Side-chain substitutions in an antibody Fv modelled against a CRM domain-containing protein

The target, a CRM domain-containing protein from the FCB group, has the sequence MSDLTSKQRAHLRGLAHPLKPTVHIGKEGVTDAAVDNLLETLAGSELVKVRVLEAAPQSAKATAHALAAKVADAVVIQVMGRNVTLYRPDPDEPEIRLPR

The starting Fv, numbered sequentially along each chain, is VH: EVKLHQSGAELVNPGASVKISCKAPGYTITGTFIEWVKQRPGHGLEWIGEISPEIDKANYNEKFKDKATFTADTSSNTAYMQLSSLTSDDSAVYYCAKKNIRYWGQGTTVTVSS VL: DIELTQSPSSMYASLGERVTITCKASQDIYGALNWFQQKPGKSPKTLIYHTDNLADGVPSRFSGSGSGQDYSLIISSLEFEDMGIYYCLQKQIGSATFGGGTKLELK

Predicted structure:
């Protein structure tokens, strides 16, 4: 999954643009509870937007990598301001169809 | 195409319990919720709840919190729903579903004898 | 809880007719609405997921539209095999609601 092409990443960024953040990272940072919340959200969607609140102990970029390291097969697609977009496709039947 | 396979029909006594299984042959159950749905003959569809096997978390419709219990066995790639304290109102067809109720099982008929 | 009001509850239509079934949510569901068809004795079959995505193997005469609280299923030209009961569904994590159903019968 980390082998996404530039074209595929651009496609995913386009799909992510209208998404609202459904996971928030605050002053506690990337906790086990935050990772569980992200995993639950990923069970419902292959693309998830995470909001890194001003109180968070790390930058949005550092937070993005911390989250991706704790969630198997999740890929950071974009970090834009305080918003992080993560992608984790269903390994058996991806819902999002990627360009070739 | 994702195919969900459920255990067979059950005829049970009032007050008993029944456990329905749901498998996705060729697919894993861990990446998305497994959903459970009830349909009584000639009635509409009711969402019972869901389980994320990956984090072992279940969300239940309030109406069914005291009736249904979800479990999952990732080693056998099988999700389960147990219905307890059965009454005639529990006689129905029960479905499992996957990917935000996009893929459906074939249904399991539960009949509670009078 | 999110309620779905599906209309009509039943209808008659002629072959070749354009059929529209509607589903209204009690609050914004952000496009998280699916449409299903069910024939007697069979499990539901997904037609449309997330507002307007046609499921694999579903004929192109089926389409979906909507946003916010208001959603529609459209059959552009009714065929004999389209008879059955149609349901809408809103699905969010920890919450799902089905519409009451629409029985579609040949006139």
């Amino acid at each position: 999954m980390s082998d996404l092409t530039s074209k595929q990443r651009a496609h995913l960024r386009g799909l992510a643009h209208p998404l609202k953040p459904t996971v928030h990272i605050g002053k506690e940072g990337v906790t086990d509870a935050a990772v569980d919340n992200l995993l639950e959200t990923l069970a419902g969607s292959e693309l998830v937007k995470v909001r890194v609140l001003e109180a968070a102990p790390q930058s949005a970029k550092a937070t993005a990598h911390a989250l991706a390291a704790k969630v198997a097969d999740a890929v950071v697609i974009q970090v834009m301001g305080r918003n992080v977009t993560l992608y984790r496709p269903d390994p058996d039947e991806p819902e999002i169809r990627l360009p070739r | 195409e994702v195919k969900l396979h459920q255990s067979g029909a059950e005829l049970v006594n009032p007050g008993a319990s029944v456990k329905i299984s749901c498998k996705a042959p060729g697919y894993t159950i861990t990446g998305t919720f497994i959903e459970w749905v009830k349909q009584r003959p000639g009635h509409g569809l009711e969402w019972i709840g869901e389980i994320s096997p990956e984090i072992d978390k279940a969300n239940y419709n309030e109406k069914f919190k005291d009736k249904a219990t979800f479990t999952a066995d990732t080693s056998s790639n099988t999700a389960y729903m147990q219905l307890s304290s059965l009454t005639s109102d529990d006689s129905a067809v029960y479905y499992c579903a996957k990917k935000n109720i996009r893929y459906w099982g074939q249904g399991t008929t539960v009949t509670v004898s009078s | 809880d999110i309620e779905l009001t599906q209309s009509p509850s039943s209808m008659y239509a002629s072959l070749g007719e354009r059929v529209t079934i509607t589903c209204k949510a009690s609050q914004d569901i952000y496009g998280a609405l699916n449409w299903f068809q069910q024939k007697p004795g069979k499990s539901p079959k997904t037609l449309i997921y997330h507002t307007d995505n046609l499921a694999d193997g579903v004929p192109s005469r089926f389409s979906g539209s909507g946003s916010g609280q208001d959603y529609s299923l459209i059959i552009s030209s009714l065929e004999f095999e389209d008879m059955g009961i149609y349901y809408c569904l809103q699905k969010q994590i920890g919450s799902a609601t089905f519409g009451g159903g629409t029985k579609l019968e040949l006139k």

All structures and binding outcomes here are computed, and none has been tested by experiment.

The first round introduces VH N59S + VL D56I, and predicted binding goes down. In the parent sequence, VH Asn59 hydrogen-bonds to the target's Glu40, and VL Asp56 forms a salt bridge with its Arg97. The variant cannot be placed reliably, perhaps because serine has less reach and isoleucine no charge. The parent is kept.

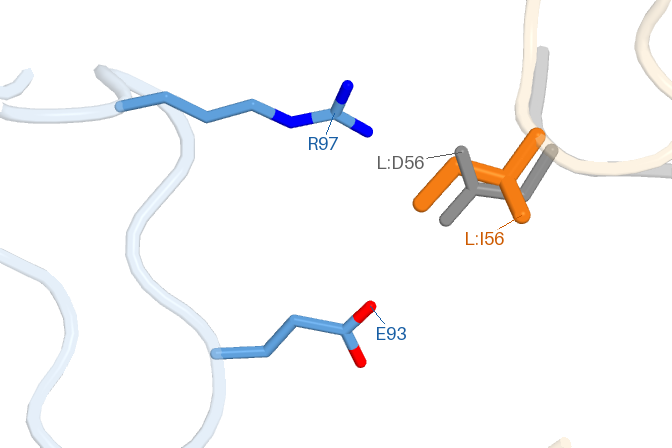
VL D56I, overlaid on the parent's pose near the target's Glu93 and Arg97, with the old side chain gray, the new one orange and target residues blue. Only one of the repeated predictions is pictured each time, with dashes for its possible hydrogen bonds; some don't hold up in repeat predictions, and the text doesn't count them.

The binder bearing VH T32G + F33L + Y103W is predicted to hold the target less well than the parent and is set aside. VH Thr32 only grazes the target, but VH Phe33 rests against its Glu40 and Ala43, and VH Tyr103 hydrogen-bonds to its Glu93. No dependable pose emerges, so the cause is unclear.

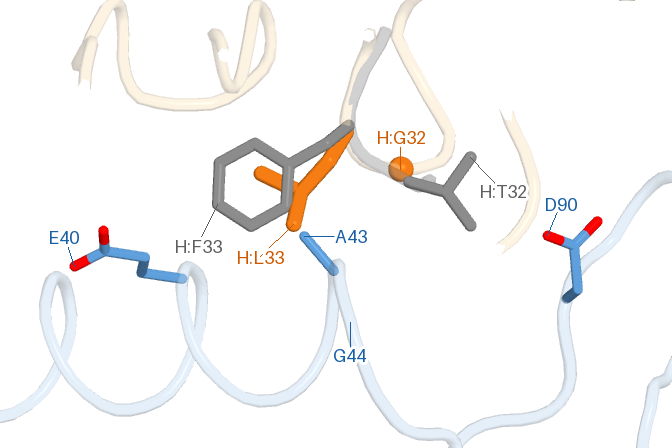
VH T32G + F33L with the target's Glu40, Ala43, Gly44 and Asp90.

VH Y27K + G31R greatly strengthens predicted binding and becomes the parent sequence. In CDR-H1, VH Lys27 keeps the tyrosine's contact with the target's Asp92 and adds a salt bridge to Glu93. VH Arg31 reaches the target's Asp73, forming a salt bridge unavailable to glycine. These charge pairs apparently outweigh its closeness to the target's like-charged Arg88 and a lost hydrogen bond from VH Thr28.

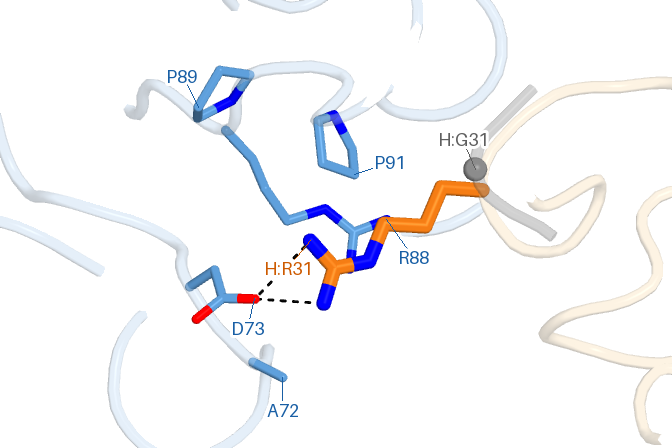
VH G31R with the target's Asp73, Arg88 and neighbouring residues.

With VH R31L + R102K, computed affinity decreases sharply, no reliable pose is found, and the parent stands. Leucine cannot reproduce the salt bridge from VH Arg31 to the target's Asp73. That seems the likelier cause, since VH Arg102 only brushes the target's Glu95 in this parent and lysine preserves its charge.

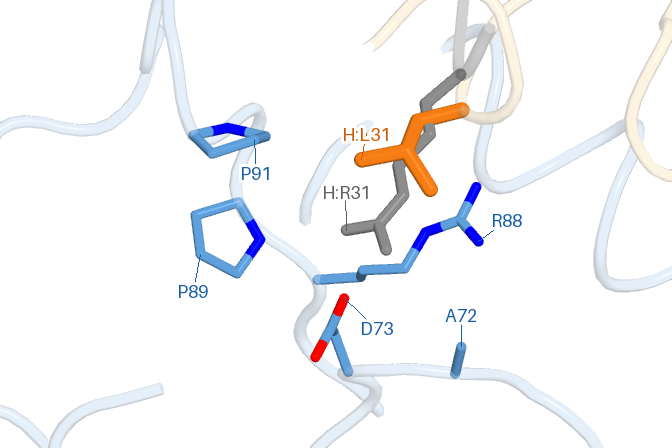
VH R31L with the target's Asp73, Arg88 and neighbouring residues.

Our model estimates that VH F33H + VL Y49R + I93L leaves binding essentially unchanged, so it is not adopted. VH His33 retains contact with the target's Ala43 and makes backbone hydrogen bonds there and at Glu40. VL Leu93 keeps the target's Glu40 but loses Thr41, while VL position 49 remains peripheral. Small gains and losses may cancel.

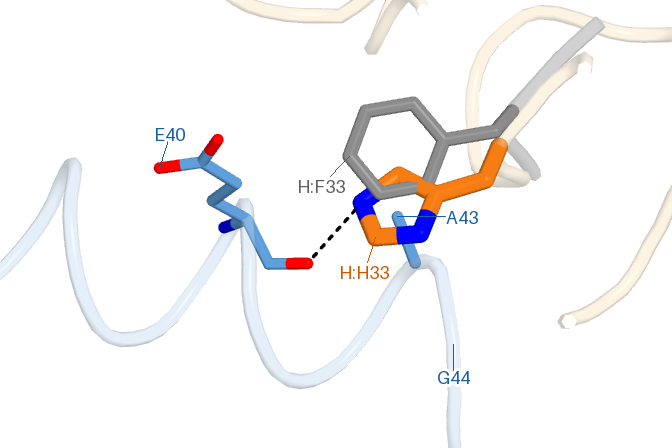
VH F33H with the target's Glu40, Ala43 and Gly44.

VH T32K + F33N appears to improve predicted binding and is carried forward. Where threonine scarcely met the target, VH Lys32 forms salt bridges with its Asp90, Asp92 and Glu93, an acidic loop well suited to a flexible cation. VH Asn33 keeps only the Ala43 contact. Elsewhere, VH Lys98 pairs with the target's Glu93 and VL Asp56 loses Arg97. The new lysine is the probable source of the gain, though it is not tested alone.

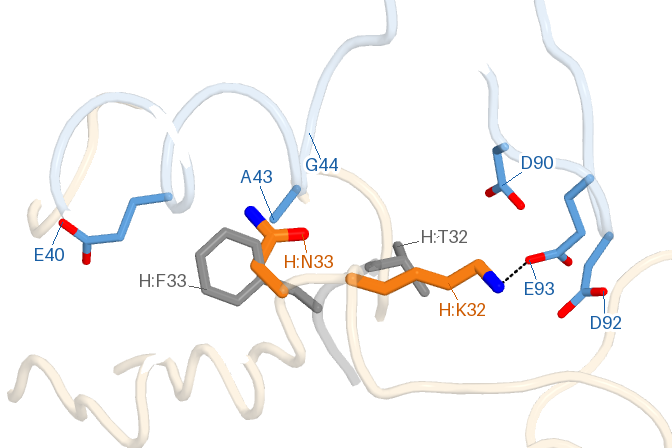
VH T32K + F33N with the target's Ala43, Asp90, Asp92 and Glu93.

On introducing VH N59Q + N100F, predicted binding stays about level, and the parent is retained. VH Gln59 loses the hydrogen bond to the target's Glu40, while VH Phe100 lies against Gly44, which asparagine hardly reached. The added surface may offset this loss and the reduced contacts of VH Lys99.

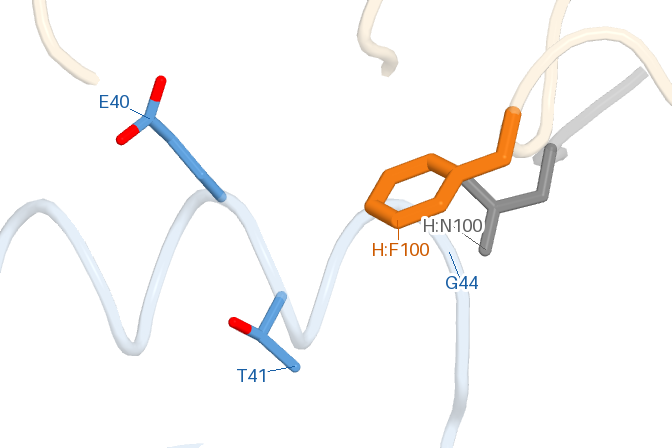
VH N100F with the target's Glu40, Thr41 and Gly44.

The binder bearing VH I55R + R102H + VL Y30Q is expected to bind far less well and is dropped. VH Arg55 gains a salt bridge to the target's Glu40 but gives up isoleucine's contact with Asp36, and VH Lys57 switches from Glu40 to Asp36. VH His102 loses arginine's salt bridge to the target's Glu95, and VL Gln30 loses tyrosine's contact with Lys20. Added positive charge may achieve little when it merely takes over a neighbour's partner.

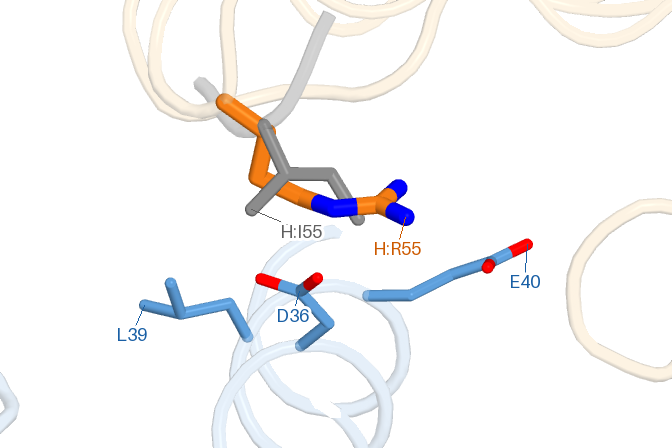
VH I55R with the target's Asp36, Leu39 and Glu40.

VH R31I + K32T greatly weakens predicted binding, leaving the parent in place. VH Ile31 lies against the target's Arg88 and Pro91, but the salt bridge to Asp73 disappears, as do those from VH Lys32 to the acidic loop. Nonpolar contact seems a poor replacement for these charge pairs.

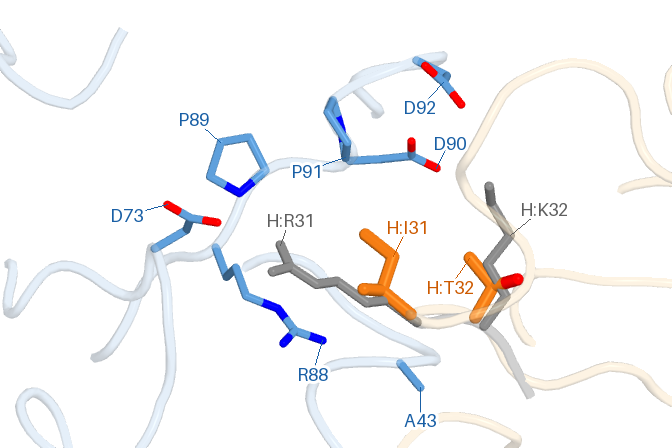
VH R31I + K32T with the target's Asp73, Arg88, Asp90, Pro91 and Asp92.

The modelled affinity of the VH T28I + E54S + K99L variant falls steeply, and it is discarded. VH Thr28 normally hydrogen-bonds to the target's Asp92, VH Glu54 pairs with Arg88, and VH Lys99 bridges Asp90 and Glu95. Each substitution removes the side-chain group responsible, but without a trustworthy pose their effects cannot be separated.

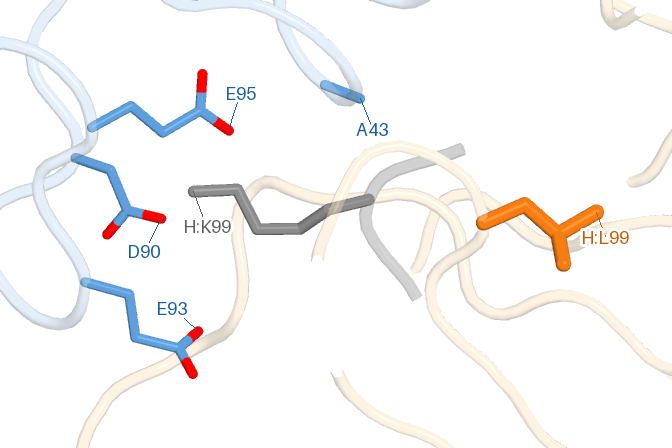
VH K99L, overlaid on the parent's pose, with the target's Asp90, Glu93 and Glu95.

Our model estimates that VH K27R + N100R greatly diminishes binding, so the parent remains. VH Arg27 keeps lysine's hydrogen bond to the backbone of the target's Asp92, and VH Arg100 settles against Gly44 without finding an acidic partner. VH Thr28 and VH Lys99 each lose a hydrogen bond to the acidic loop. Bulkier side chains may disturb the fit, although these modest changes do not fully explain the drop.

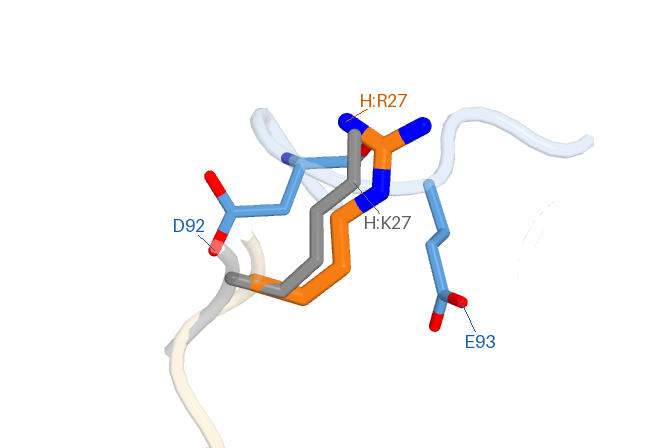
VH K27R with the target's Asp92 and Glu93.

VH I55S + K98M appears to impair predicted binding severely and is not kept. VH Ile55 spans Asp36, Leu39 and Glu40 on a target helix, whereas the small serine reaches only Asp36. Neutral VH Met98 loses lysine's salt bridge to the target's Glu93, as does the unchanged VH Lys32. Both the helix and the loop thus seem less well held.

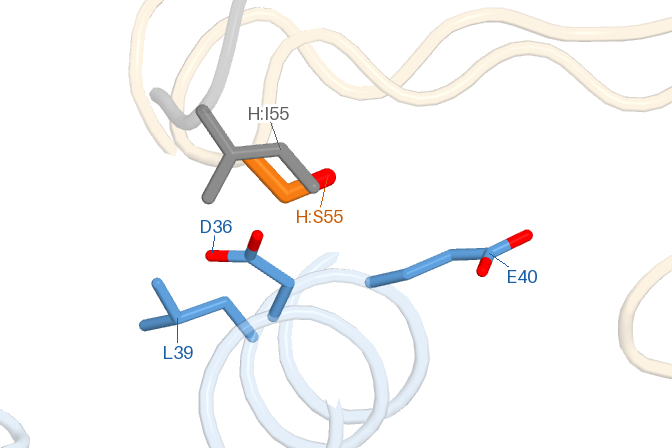
VH I55S with the target's Asp36, Leu39 and Glu40.

For VH R31I + K32T + N33T, predicted binding goes down sharply, and the parent stays. The salt bridges from VH positions 31 and 32 again vanish, and VH Thr33 only skims the target's Ala43, against which asparagine rested. VL Asp56 regains the target's Arg97, apparently too little to compensate.

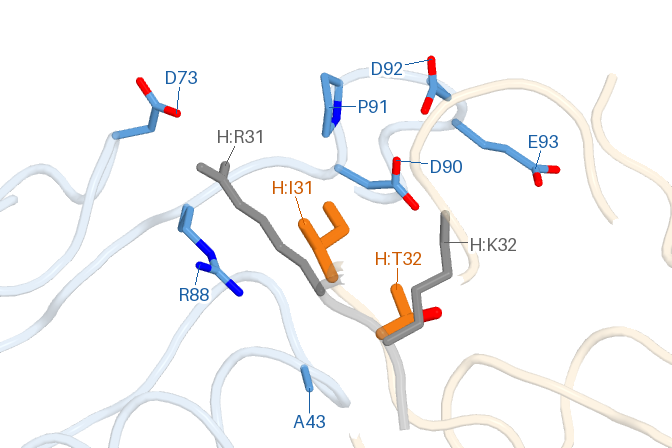
VH R31I + K32T with the target's Asp73, Asp90, Asp92 and Glu93.

The binder bearing VH I55P + R102Y is predicted to bind far more weakly and is passed over. Proline may distort CDR-H2 where VH Ile55 meets the target helix, and tyrosine cannot form the salt bridge from VH Arg102 to the target's Glu95. Both explanations are tentative because the pose is unresolved.

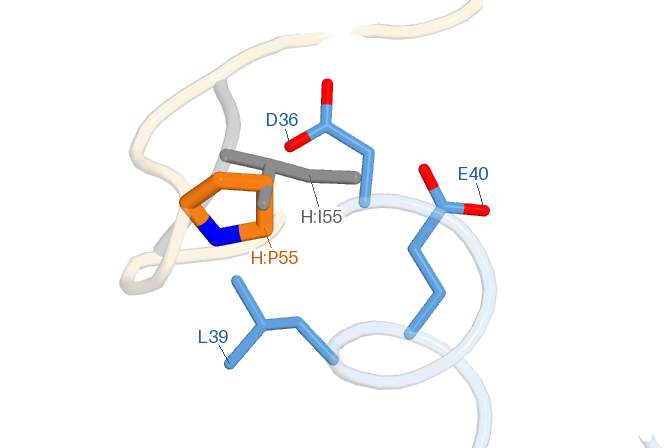
VH I55P with the target's Asp36, Leu39 and Glu40.

VH N33D + K98Y + VL I93F substantially weakens computed binding, so the parent is retained. VH Asp33 still meets the target's Ala43 but brings negative charge to an acidic surface. VH Tyr98 trades the salt bridge with the target's Glu93 for a hydrogen bond and surface contact, VL Phe93 loses Thr41, and VH Thr28 loses its hydrogen bonds to Asp92. Poorer charge matching plausibly contributes.

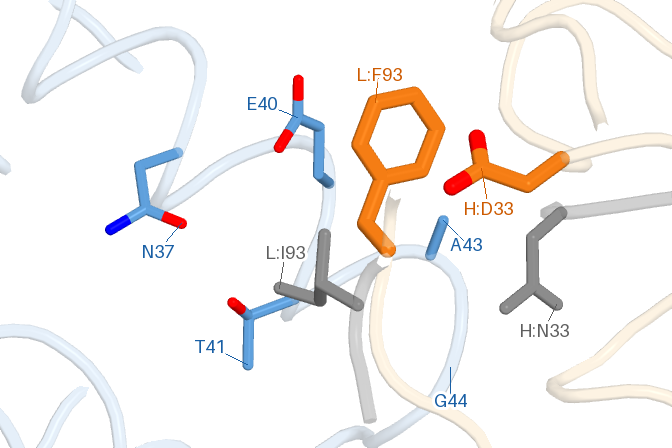
VH N33D + VL I93F with the target's Glu40, Thr41 and Ala43.

The predicted affinity of the VH A58T + VL L33F + Y49M variant increases, and it becomes the parent sequence. None of these positions makes lasting contact with the target before or after, although VL Asp56 recovers its salt bridge to the target's Arg97. An indirect effect on loop positioning is possible, but the contacts do not establish a cause.

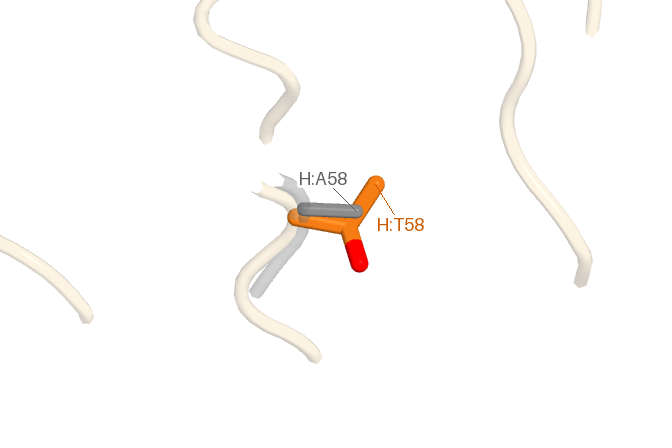
VH A58T, with no target residue close enough to be drawn.

Our model estimates that VH K99N + N100G greatly diminishes binding, and it is not carried forward. In CDR-H3, VH Asn99 offers only a hydrogen bond to the target's Glu95, where lysine formed salt bridges with Asp90 and Glu95. VH Gly100 loses contact with the target's Gly44. VH Lys32 also loses its pairing with the target's Asp92 and Glu93, suggesting that contacts around this loop depend on one another.

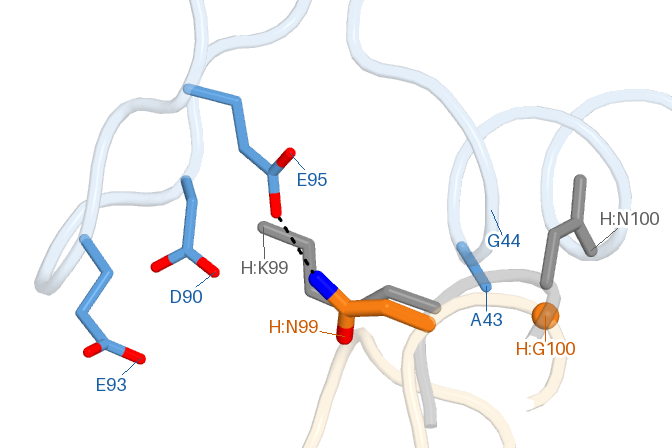
VH K99N + N100G with the target's Gly44, Asp90, Glu93 and Glu95.

The best design overall combines VH Y27K + G31R + T32K + F33N + A58T with VL L33F + Y49M. It has a confidently modelled interface and is predicted to bind far better than the starting Fv. Its sequence is VH: EVKLHQSGAELVNPGASVKISCKAPGKTITRKNIEWVKQRPGHGLEWIGEISPEIDKTNYNEKFKDKATFTADTSSNTAYMQLSSLTSDDSAVYYCAKKNIRYWGQGTTVTVSS VL: DIELTQSPSSMYASLGERVTITCKASQDIYGAFNWFQQKPGKSPKTLIMHTDNLADGVPSRFSGSGSGQDYSLIISSLEFEDMGIYYCLQKQIGSATFGGGTKLELK

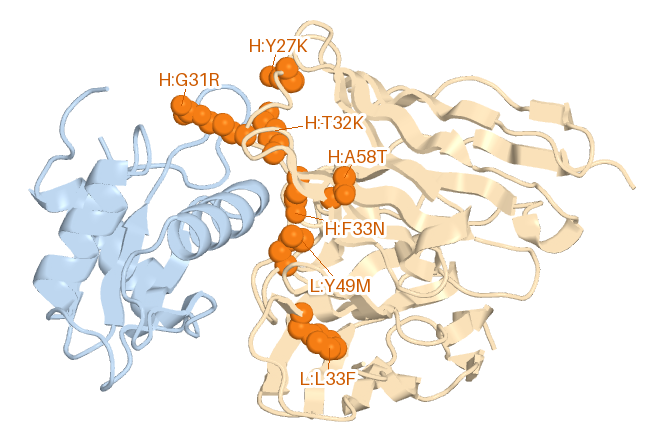
The final complex, with the target pale blue, the binder pale orange and side chains that differ from the start as orange spheres.

The predictions chiefly favor well-placed positive charge against the target's Asp90, Asp92, Glu93 and Glu95. This comes from lysines at VH 32, 98 and 99 and from VH Arg102, with VH Lys27 and VH Thr28 hydrogen-bonding to Asp92. VH Arg31 pairs with the target's Asp73, while acidic VH Glu54 and VL Asp56 complement its Arg88 and Arg97.

Along the target helix, the predictions favor branched aliphatic side chains at VH 55 and VL 93, with VH Lys57 and VH Asn59 engaging Glu40. VH 33 tolerates phenylalanine, histidine or asparagine beside the target's Ala43, and VH 100 tolerates asparagine or phenylalanine beside Gly44. The changes to avoid are neutralizing the paired cations, replacing VH Ile55 with serine, proline or arginine, placing an acid at VH 33, and adding arginines that gain no new acidic partner. Because every round combines substitutions, these preferences for individual positions remain inferences.